Scientist: The target is a flavin reductase like domain-containing protein from Hyphomicrobiales.

Target sequence: MISIDLFKHGMRRLAAGVCVITTLDQGRRTGLVATSVTSFSADPPSLLMCVNRSSQSHEAVSRSGIFCANILSHADADFAVLFSAAATREQAFAARDWRELETGAPALASAVASFDCRVIKEEPFRSHTIFVGEIMDTLLPNRDIEPLVYMGGSYMTTSRAQPRQRELAMVDRIGFSDL

Starting minibinder sequence: SNFALDFVLSLQNGYLDAKEVKEPLKEAKETSDSPEVFFSELKDKYPDFFADKGYTDKDAEEIFAILQ

The two are predicted to dock like this:
Amino acid sequence: MISIDLFKHGMRRLAAGVCVITTLDQGRRTGLVATSVTSFSADPPSLLMCVNRSSQSHEAVSRSGIFCANILSHADADFAVLFSAAATREQAFAARDWRELETGAPALASAVASFDCRVIKEEPFRSHTIFVGEIMDTLLPNRDIEPLVYMGGSYMTTSRAQPRQRELAMVDRIGFSDL
Amino acid sequence: SNFALDFVLSLQNGYLDAKEVKEPLKEAKETSDSPEVFFSELKDKYPDFFADKGYTDKDAEEIFAILQ
């Protein structure tokens, strides 16, 4: 059985896009920050996310049956923190431009991509609920936006992968075990 | 901030238990106004999360707001 510390250490090596999940529940906009968004299926076009049941917005997603998954840009780390706190969430909403798509969940105009979803499956298990969302509409900006990535307990962004450089191979061959 | 975002995502992912962090922070708030006192119990419980991470009074304020 793996220890909790080994589990956390291992999972932090999985580079994950940071999303803001937004919903509209009884006329009030709210949401949460998550790294658990992944493609689920193309039949129907759908994504999956895991939401901690202790999150203040968990019930809002469950009750409303809608959400938008907004992939954050690399410049949005401070926005994500502001959005996470109930006391400052409306300030965070006001600091950005939001669109209404099919479901009414707020869609972030500046996102790398936004996926407007209707919940088609909800599966609670222990600390988290799995939500499967059928994608009803998207915002896909016509420009290249670098994402906010969480890895190793830090945030970062991406660059295009490059072929292995002579410098990297030389460091590997010079540095240690072969000499 | 790097520290505050890591804390938020750690809570959402379940790497930190919200029930276990709220009471120590409330108690530290009542007895001190320094961020180091706020996190002293958490450092003992989650040494890997706080190892080699700097934090400021602003970080402590952001995390305290998140836990409200």

All structures and binding effects discussed here are computed predictions, not measurements.

The first trial makes V8I+Q12E in the binder's first helix. What happens?

Colleague: Predicted binding is about the same, so the starting design remains the running best. Ile8 keeps the contact with target Ser84 and adds Val81, which binder Glu62 loses. Glu12 trades target Ala34 and Cys50 for Leu32 and Asn52, keeping its backbone hydrogen bond to His128.

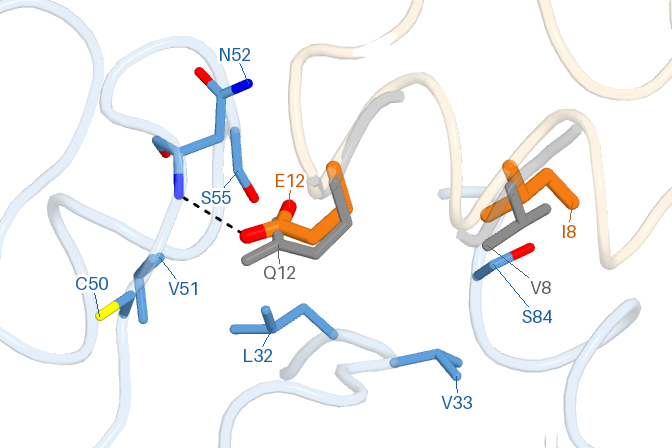
Q12E and V8I near target Leu32, Asn52 and Ser84, with old side chains gray, new ones orange and target residues blue. Throughout, dashed lines are the polar contacts of just the one model drawn; some don't hold up in repeat predictions, and the text doesn't count them.

Scientist: What about Q12E+Y15F?

Colleague: Again the modelled interface holds level, and neither mutation is kept. Glu12 rearranges as before. In the loop after the first helix, Phe15 retains the tyrosine's packing against target Phe7 and Lys8 and adds Met11, so the hydroxyl seems dispensable.

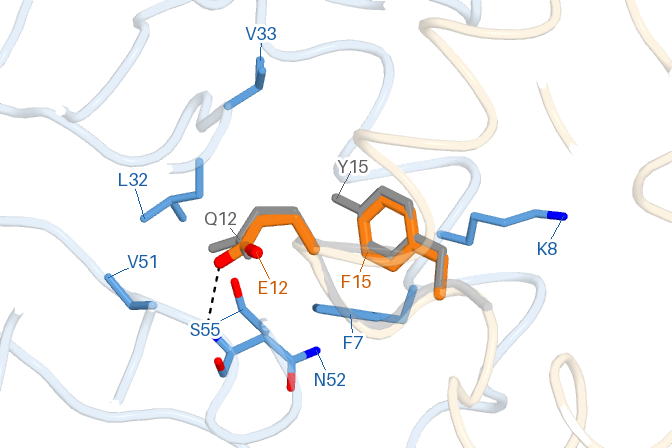
Q12E and Y15F with target Phe7, Lys8, Leu32 and Asn52.

Scientist: And N13Q+G14L, where that helix ends?

Colleague: Predicted binding is far weaker, with no reliable placement of the binder. In the running best, Asn13 hydrogen-bonds to target Thr35, and Gly14 grazes target Asn52 and His128. Larger residues may crowd this turn, or it may need glycine's flexibility.

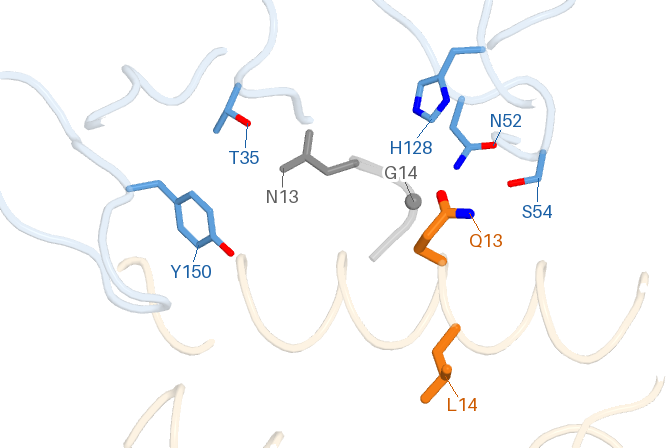
N13Q and G14L laid onto the earlier pose, near target Thr35, Asn52 and His128.

Scientist: How does S10E+Y15F fare?

Colleague: The modelled interface improves, making this the running best. Ser10's hydrogen bond to target Arg12 becomes a salt bridge from Glu10. Binder Asp6 gives up its own bridge to that arginine, and binder Lys53 no longer puts a positive charge beside it. Phe15 adds packing on target Met11 and Arg12 and a backbone hydrogen bond to Lys8. Better charge pairing is a plausible cause, though both mutations may contribute.

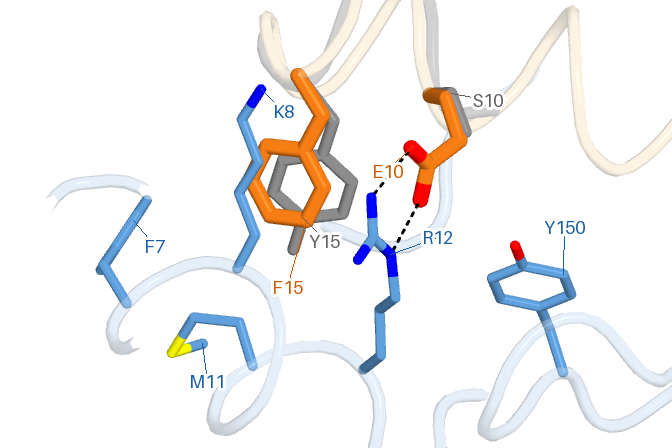
S10E and Y15F with target Phe7, Lys8, Met11 and Arg12.

Scientist: From there, what does V8N+L11H do?

Colleague: It makes predicted binding much weaker and leaves the pose uncertain, so it is dropped. Val8 normally rests against target Ser84, and Leu11's backbone hydrogen-bonds to target Asn52. Making both more polar could disturb how the helix sits.

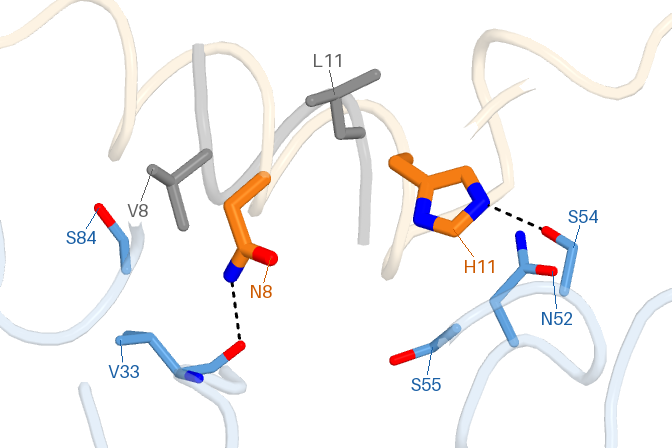
V8N and L11H near target Val33, Asn52 and Ser84.

Scientist: Next is A4V+E10A.

Colleague: The modelled interface deteriorates sharply. Val4 touches target Val81 just as alanine does, but Ala10 cannot form the salt bridge to target Arg12, which passes back to binder Asp6. Contacts with target Ala77 and Ala34 also go. I suspect the missing glutamate, though the bulkier valine could also shift the helix.

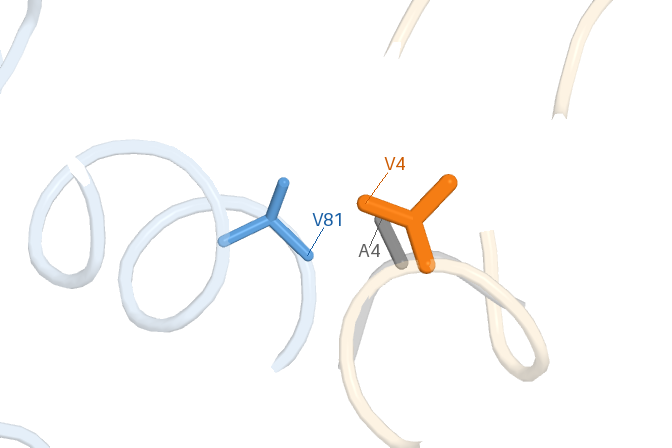
A4V beside target Val81.

Scientist: What comes of E10W+D48S+A65I?

Colleague: Much weaker predicted binding. Trp10 lies against target Lys8 and Arg12 and hydrogen-bonds to Tyr150, but the salt bridge is gone and binder Lys53 approaches the arginine again. Ser48, in a loop, removes a like-charge pairing with target Asp5, while Ile65 only brushes the target around Ala85. Aromatic bulk apparently fails to make up for the lost charge.

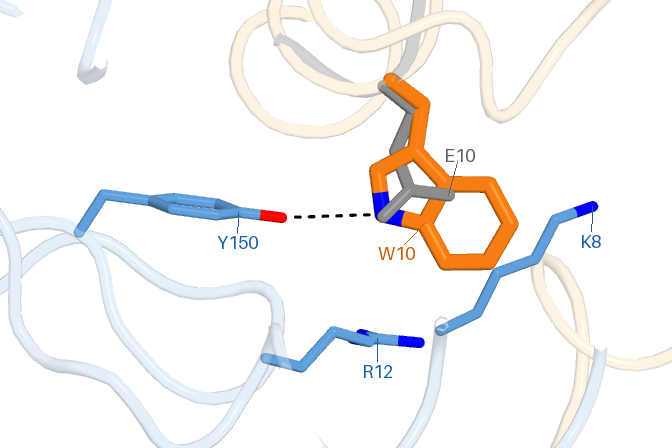
E10W with target Lys8, Arg12 and Tyr150.

Scientist: And E10L+L11H+A65L?

Colleague: Here too the modelled interface deteriorates severely, and no dependable pose emerges. Leu10 cannot pair with target Arg12, His11 repeats a mutation from another unsettled variant, and Leu65 replaces an alanine at the interface's edge. Their effects cannot be separated.

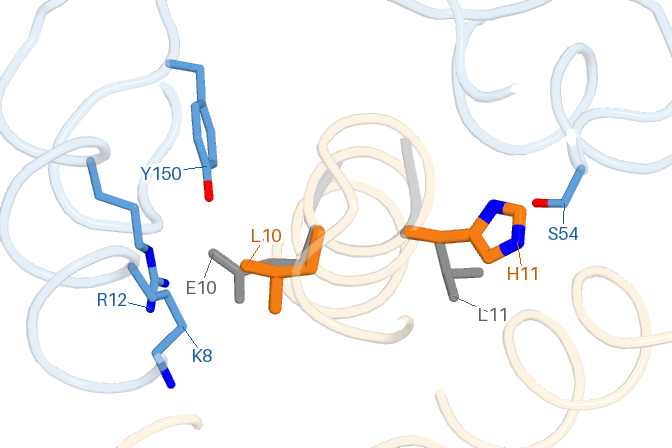
E10L and L11H near target Lys8, Arg12, Ser54 and Tyr150.

Scientist: What happens with L5Q+E62H?

Colleague: Predicted binding is far weaker, and the binder's position becomes unclear. In the running best, Leu5 nestles among target Ala77, Ala80, Val81 and Tyr155, while Glu62, on the fourth helix, touches Val81. A polar amide probably suits that hydrophobic patch poorly, although the histidine may share responsibility.

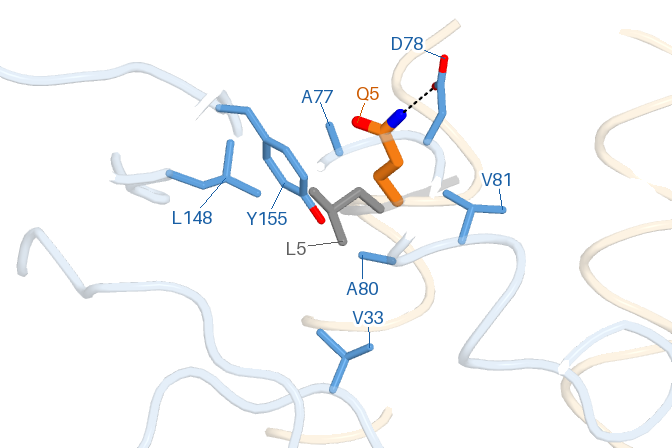
L5Q among target Ala77, Ala80, Val81 and Tyr155.

Scientist: How about L9I+D59E+A65L?

Colleague: The modelled interface is essentially unchanged in quality, so the running best stands. Ile9 keeps target Thr35 and Tyr150 but releases Ala34 and Val33, the latter picked up by binder Val8. Position 59 has no lasting target contact either way. Leu65 merely skims the surface, and its tolerance here suggests it is not the main problem in E10L+L11H+A65L.

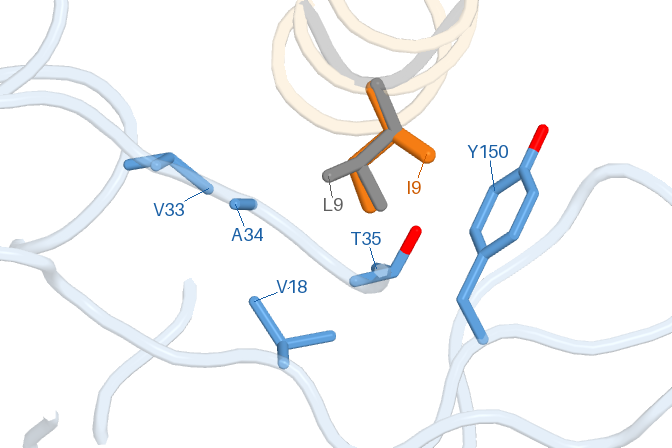
L9I with target Val33, Ala34, Thr35 and Tyr150.

Scientist: And L9W+Q12F+F15Q?

Colleague: Predicted binding becomes much weaker, without a trustworthy pose. Large rings replace Leu9, which packs on target Val33, Ala34, Thr35 and Tyr150, and Gln12, which hydrogen-bonds to the backbone of target Cys50 and Asn52. Meanwhile, Gln15 removes the ring facing target Phe7 and Met11. Crowding and lost packing are both possible.

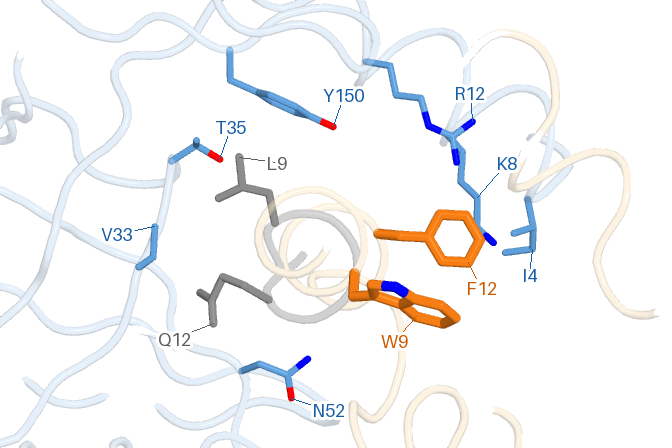
L9W and Q12F laid onto the earlier pose, near target Val33, Thr35, Asn52 and Tyr150.

Scientist: What does L9I+Q12E+A18M give?

Colleague: Stronger predicted binding, and all three mutations enter the running best. Ile9 exchanges target Val33 and Ala34 for Val18 and Tyr155, with binder Val8 covering Val33. Glu12 leaves target Ala34 and Cys50 to pack on Leu32 and Asn52, with hydrogen bonds to Asn52 and His128. Met18, on the second helix, only grazes target Ser54, as alanine does. L9I and Q12E each appear earlier in neutral trials, so the gain may depend on the combination.

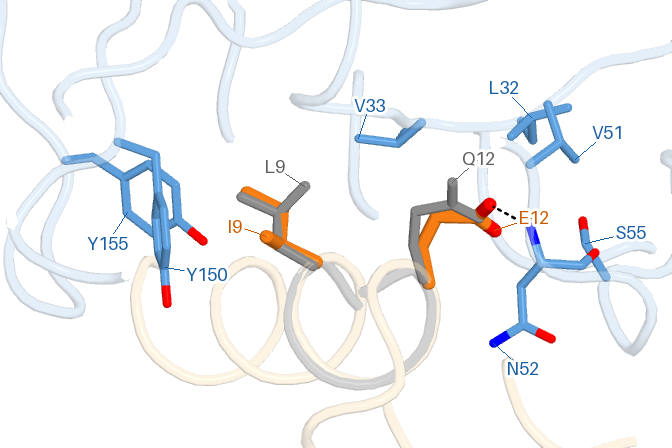
L9I and Q12E with target Leu32, Asn52, Tyr150 and Tyr155.

Scientist: Then N2Y+L11M?

Colleague: The modelled interface deteriorates. Tyr2 keeps target Tyr155 and adds Ala77, and Met11 preserves the backbone hydrogen bond to target Asn52. However, binder Glu10 loses a hydrogen bond to target Tyr150, and binder Glu12 loses its hold on target Leu32 and the Asn52 backbone. Losses along the helix may outweigh the gain at its tip.

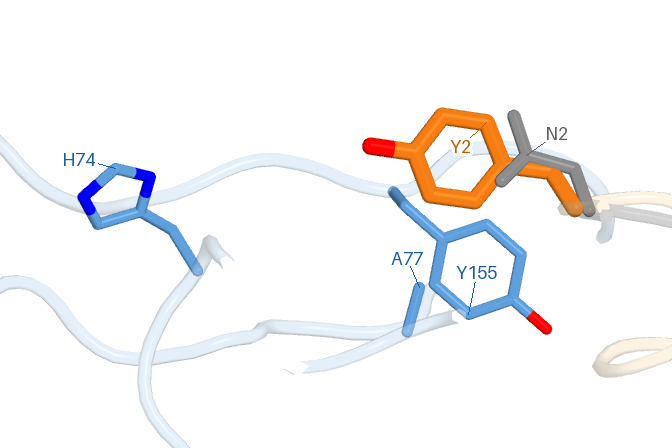
N2Y near target His74, Ala77 and Tyr155.

Scientist: What is the effect of D6T+D48S?

Colleague: Predicted binding is weaker. Thr6 retains a backbone hydrogen bond to target Tyr155 and reaches Tyr150 and Gly153, but loses aspartate's other contacts with Tyr155. Ser48 relieves the repulsion from target Asp5 but forfeits a salt bridge that Asp48 makes to target Arg12 in the running best. Binder Ile66 also slips off target Ser84 and Ala85. Either acid could matter.

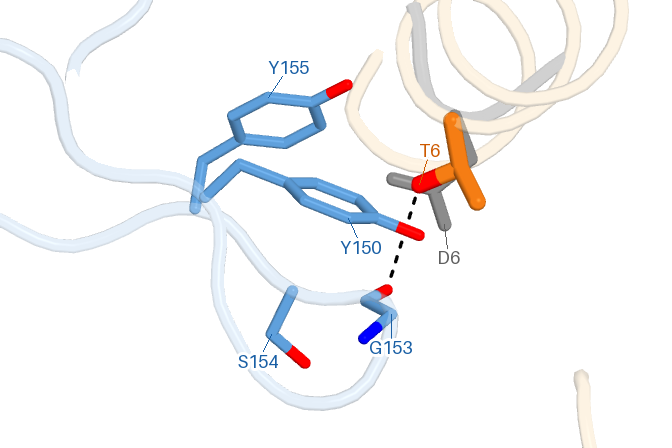
D6T with target Tyr150, Gly153 and Tyr155.

Scientist: And L11K+I66K?

Colleague: The modelled interface deteriorates badly, with no convincing placement. Leu11 sits by target Asn52, and Ile66 packs the fourth helix against target Ser84 and Ala85. Lysines put charge at both hydrophobic positions, which could disrupt the interface or the binder's own packing.

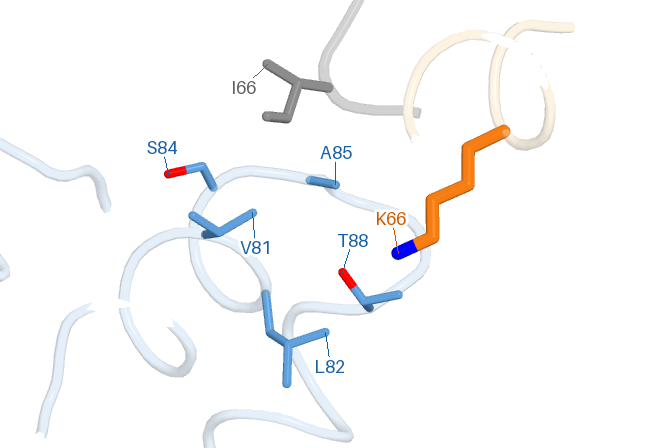
L11K+I66K laid onto the earlier pose, showing I66K near target Val81, Ser84 and Ala85.

Scientist: How does V37Q+E62Q do?

Colleague: Predicted binding is stronger, so this becomes the running best. Position 37, on the third helix, has no steady contact before or after, and Gln62 packs on target Val81 as glutamate does. Binder Asp6 and Glu10 gain packing on target Tyr150, while binder Leu5 loses target Ala80 and Val81. A neutral residue may sit more comfortably by that valine, but the contacts don't clearly explain the gain.

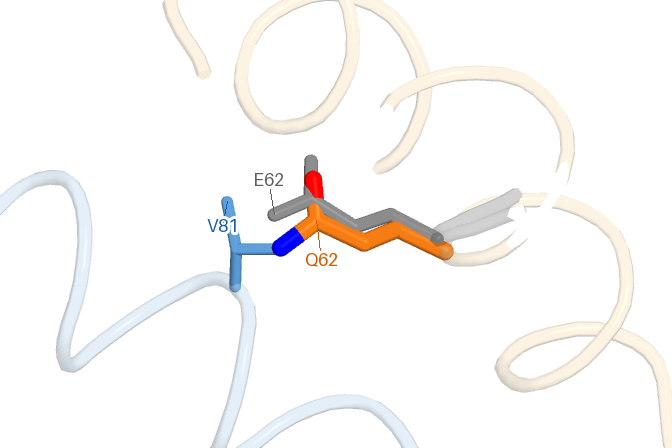
E62Q beside target Val81.

Scientist: What about T31N+E36V, on the second and third helices?

Colleague: The modelled interface deteriorates, although neither position steadily touches the target in either form. Binder Leu5 regains target Ala80 and Val81, but binder Ile9 loses target Val18, and hydrogen bonds from binder Asp6 and Glu10 to target Tyr155 and Tyr150 disappear. Any effect is presumably indirect.

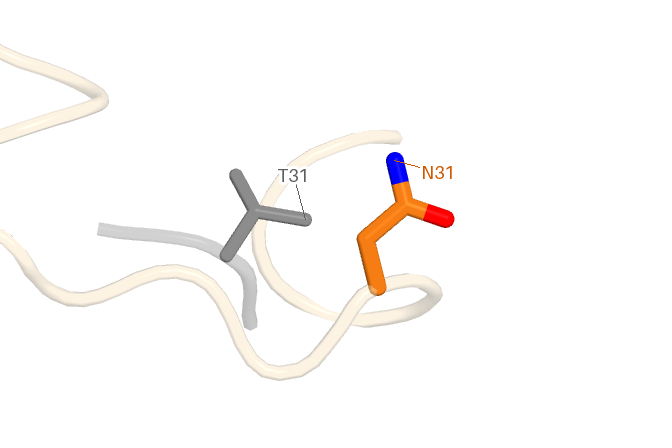
T31N, with the old binder laid onto the new pose and no target residue close enough to draw.

Scientist: And I9M+I66H?

Colleague: Predicted binding is far weaker. Met9 keeps target Thr35 and Tyr150 but swaps Val18 for Val33, which binder Val8 loses. His66 hydrogen-bonds to the backbone of target Ser84 but gives up Ala85, and binder Glu10 loses its hydrogen bond to target Tyr150. The branched isoleucines may simply fit better.

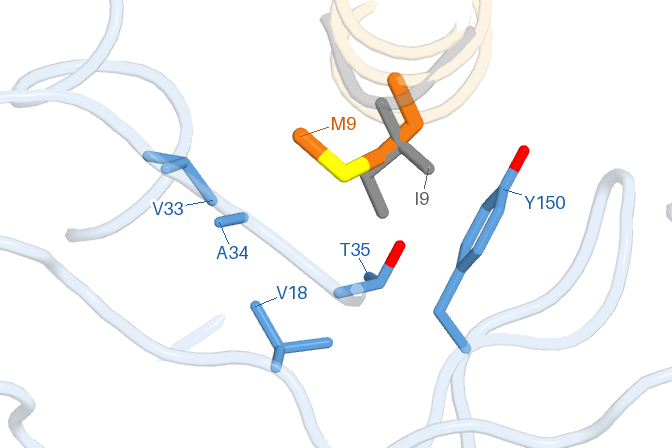
I9M with target Val18, Val33, Thr35 and Tyr150.

Scientist: Which design is best overall?

Colleague: The one carrying L9I+S10E+Q12E+Y15F+A18M+V37Q+E62Q. Its modelled interface is confident, and its predicted binding is far stronger than the starting design's.

Final sequence: SNFALDFVIELENGFLDMKEVKEPLKEAKETSDSPEQFFSELKDKYPDFFADKGYTDKDAEQIFAILQ

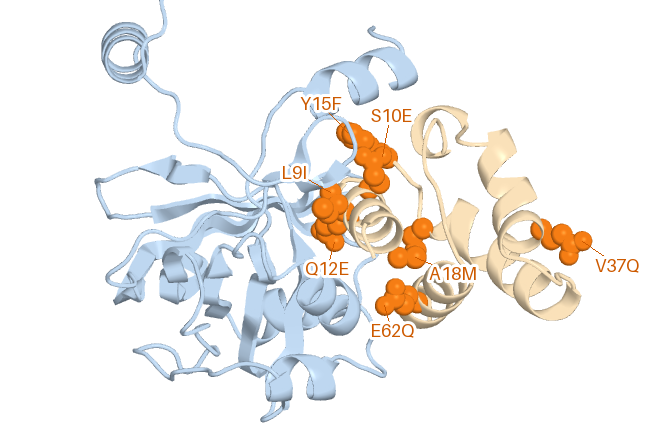
The final complex, with the target pale blue, the binder pale orange and side chains that differ from the start as orange spheres.

Scientist: What does this target want from a binder?

Colleague: The predictions favor an interface carried by the first helix and the following loop, though mutations always come in groups, so individual preferences are inferences. Binder position 10 suits glutamate, pairing with target Arg12; every trial removing it has much weaker predicted binding. Aliphatic side chains suit the packing sites: binder Leu5 against target Ala77 and Tyr155, binder Val8 against target Val33 and Ser84, and binder Ile9 against target Val18, Thr35 and Tyr150.

Binder position 12 takes glutamate or glutamine, hydrogen-bonding near target Asn52 and His128, and position 15 favors an aromatic ring against target Phe7 and Met11. The fourth helix adds support, with Gln62 on target Val81 and Ile66 on target Ser84 and Ala85.

The predictions also favor keeping binder Asp6, Leu11 and the compact Asn13 and Gly14. They argue against polar or charged replacements at binder positions 5, 8, 11 and 66, large rings at 9 and 12, and giving up the acid at 10 for extra bulk.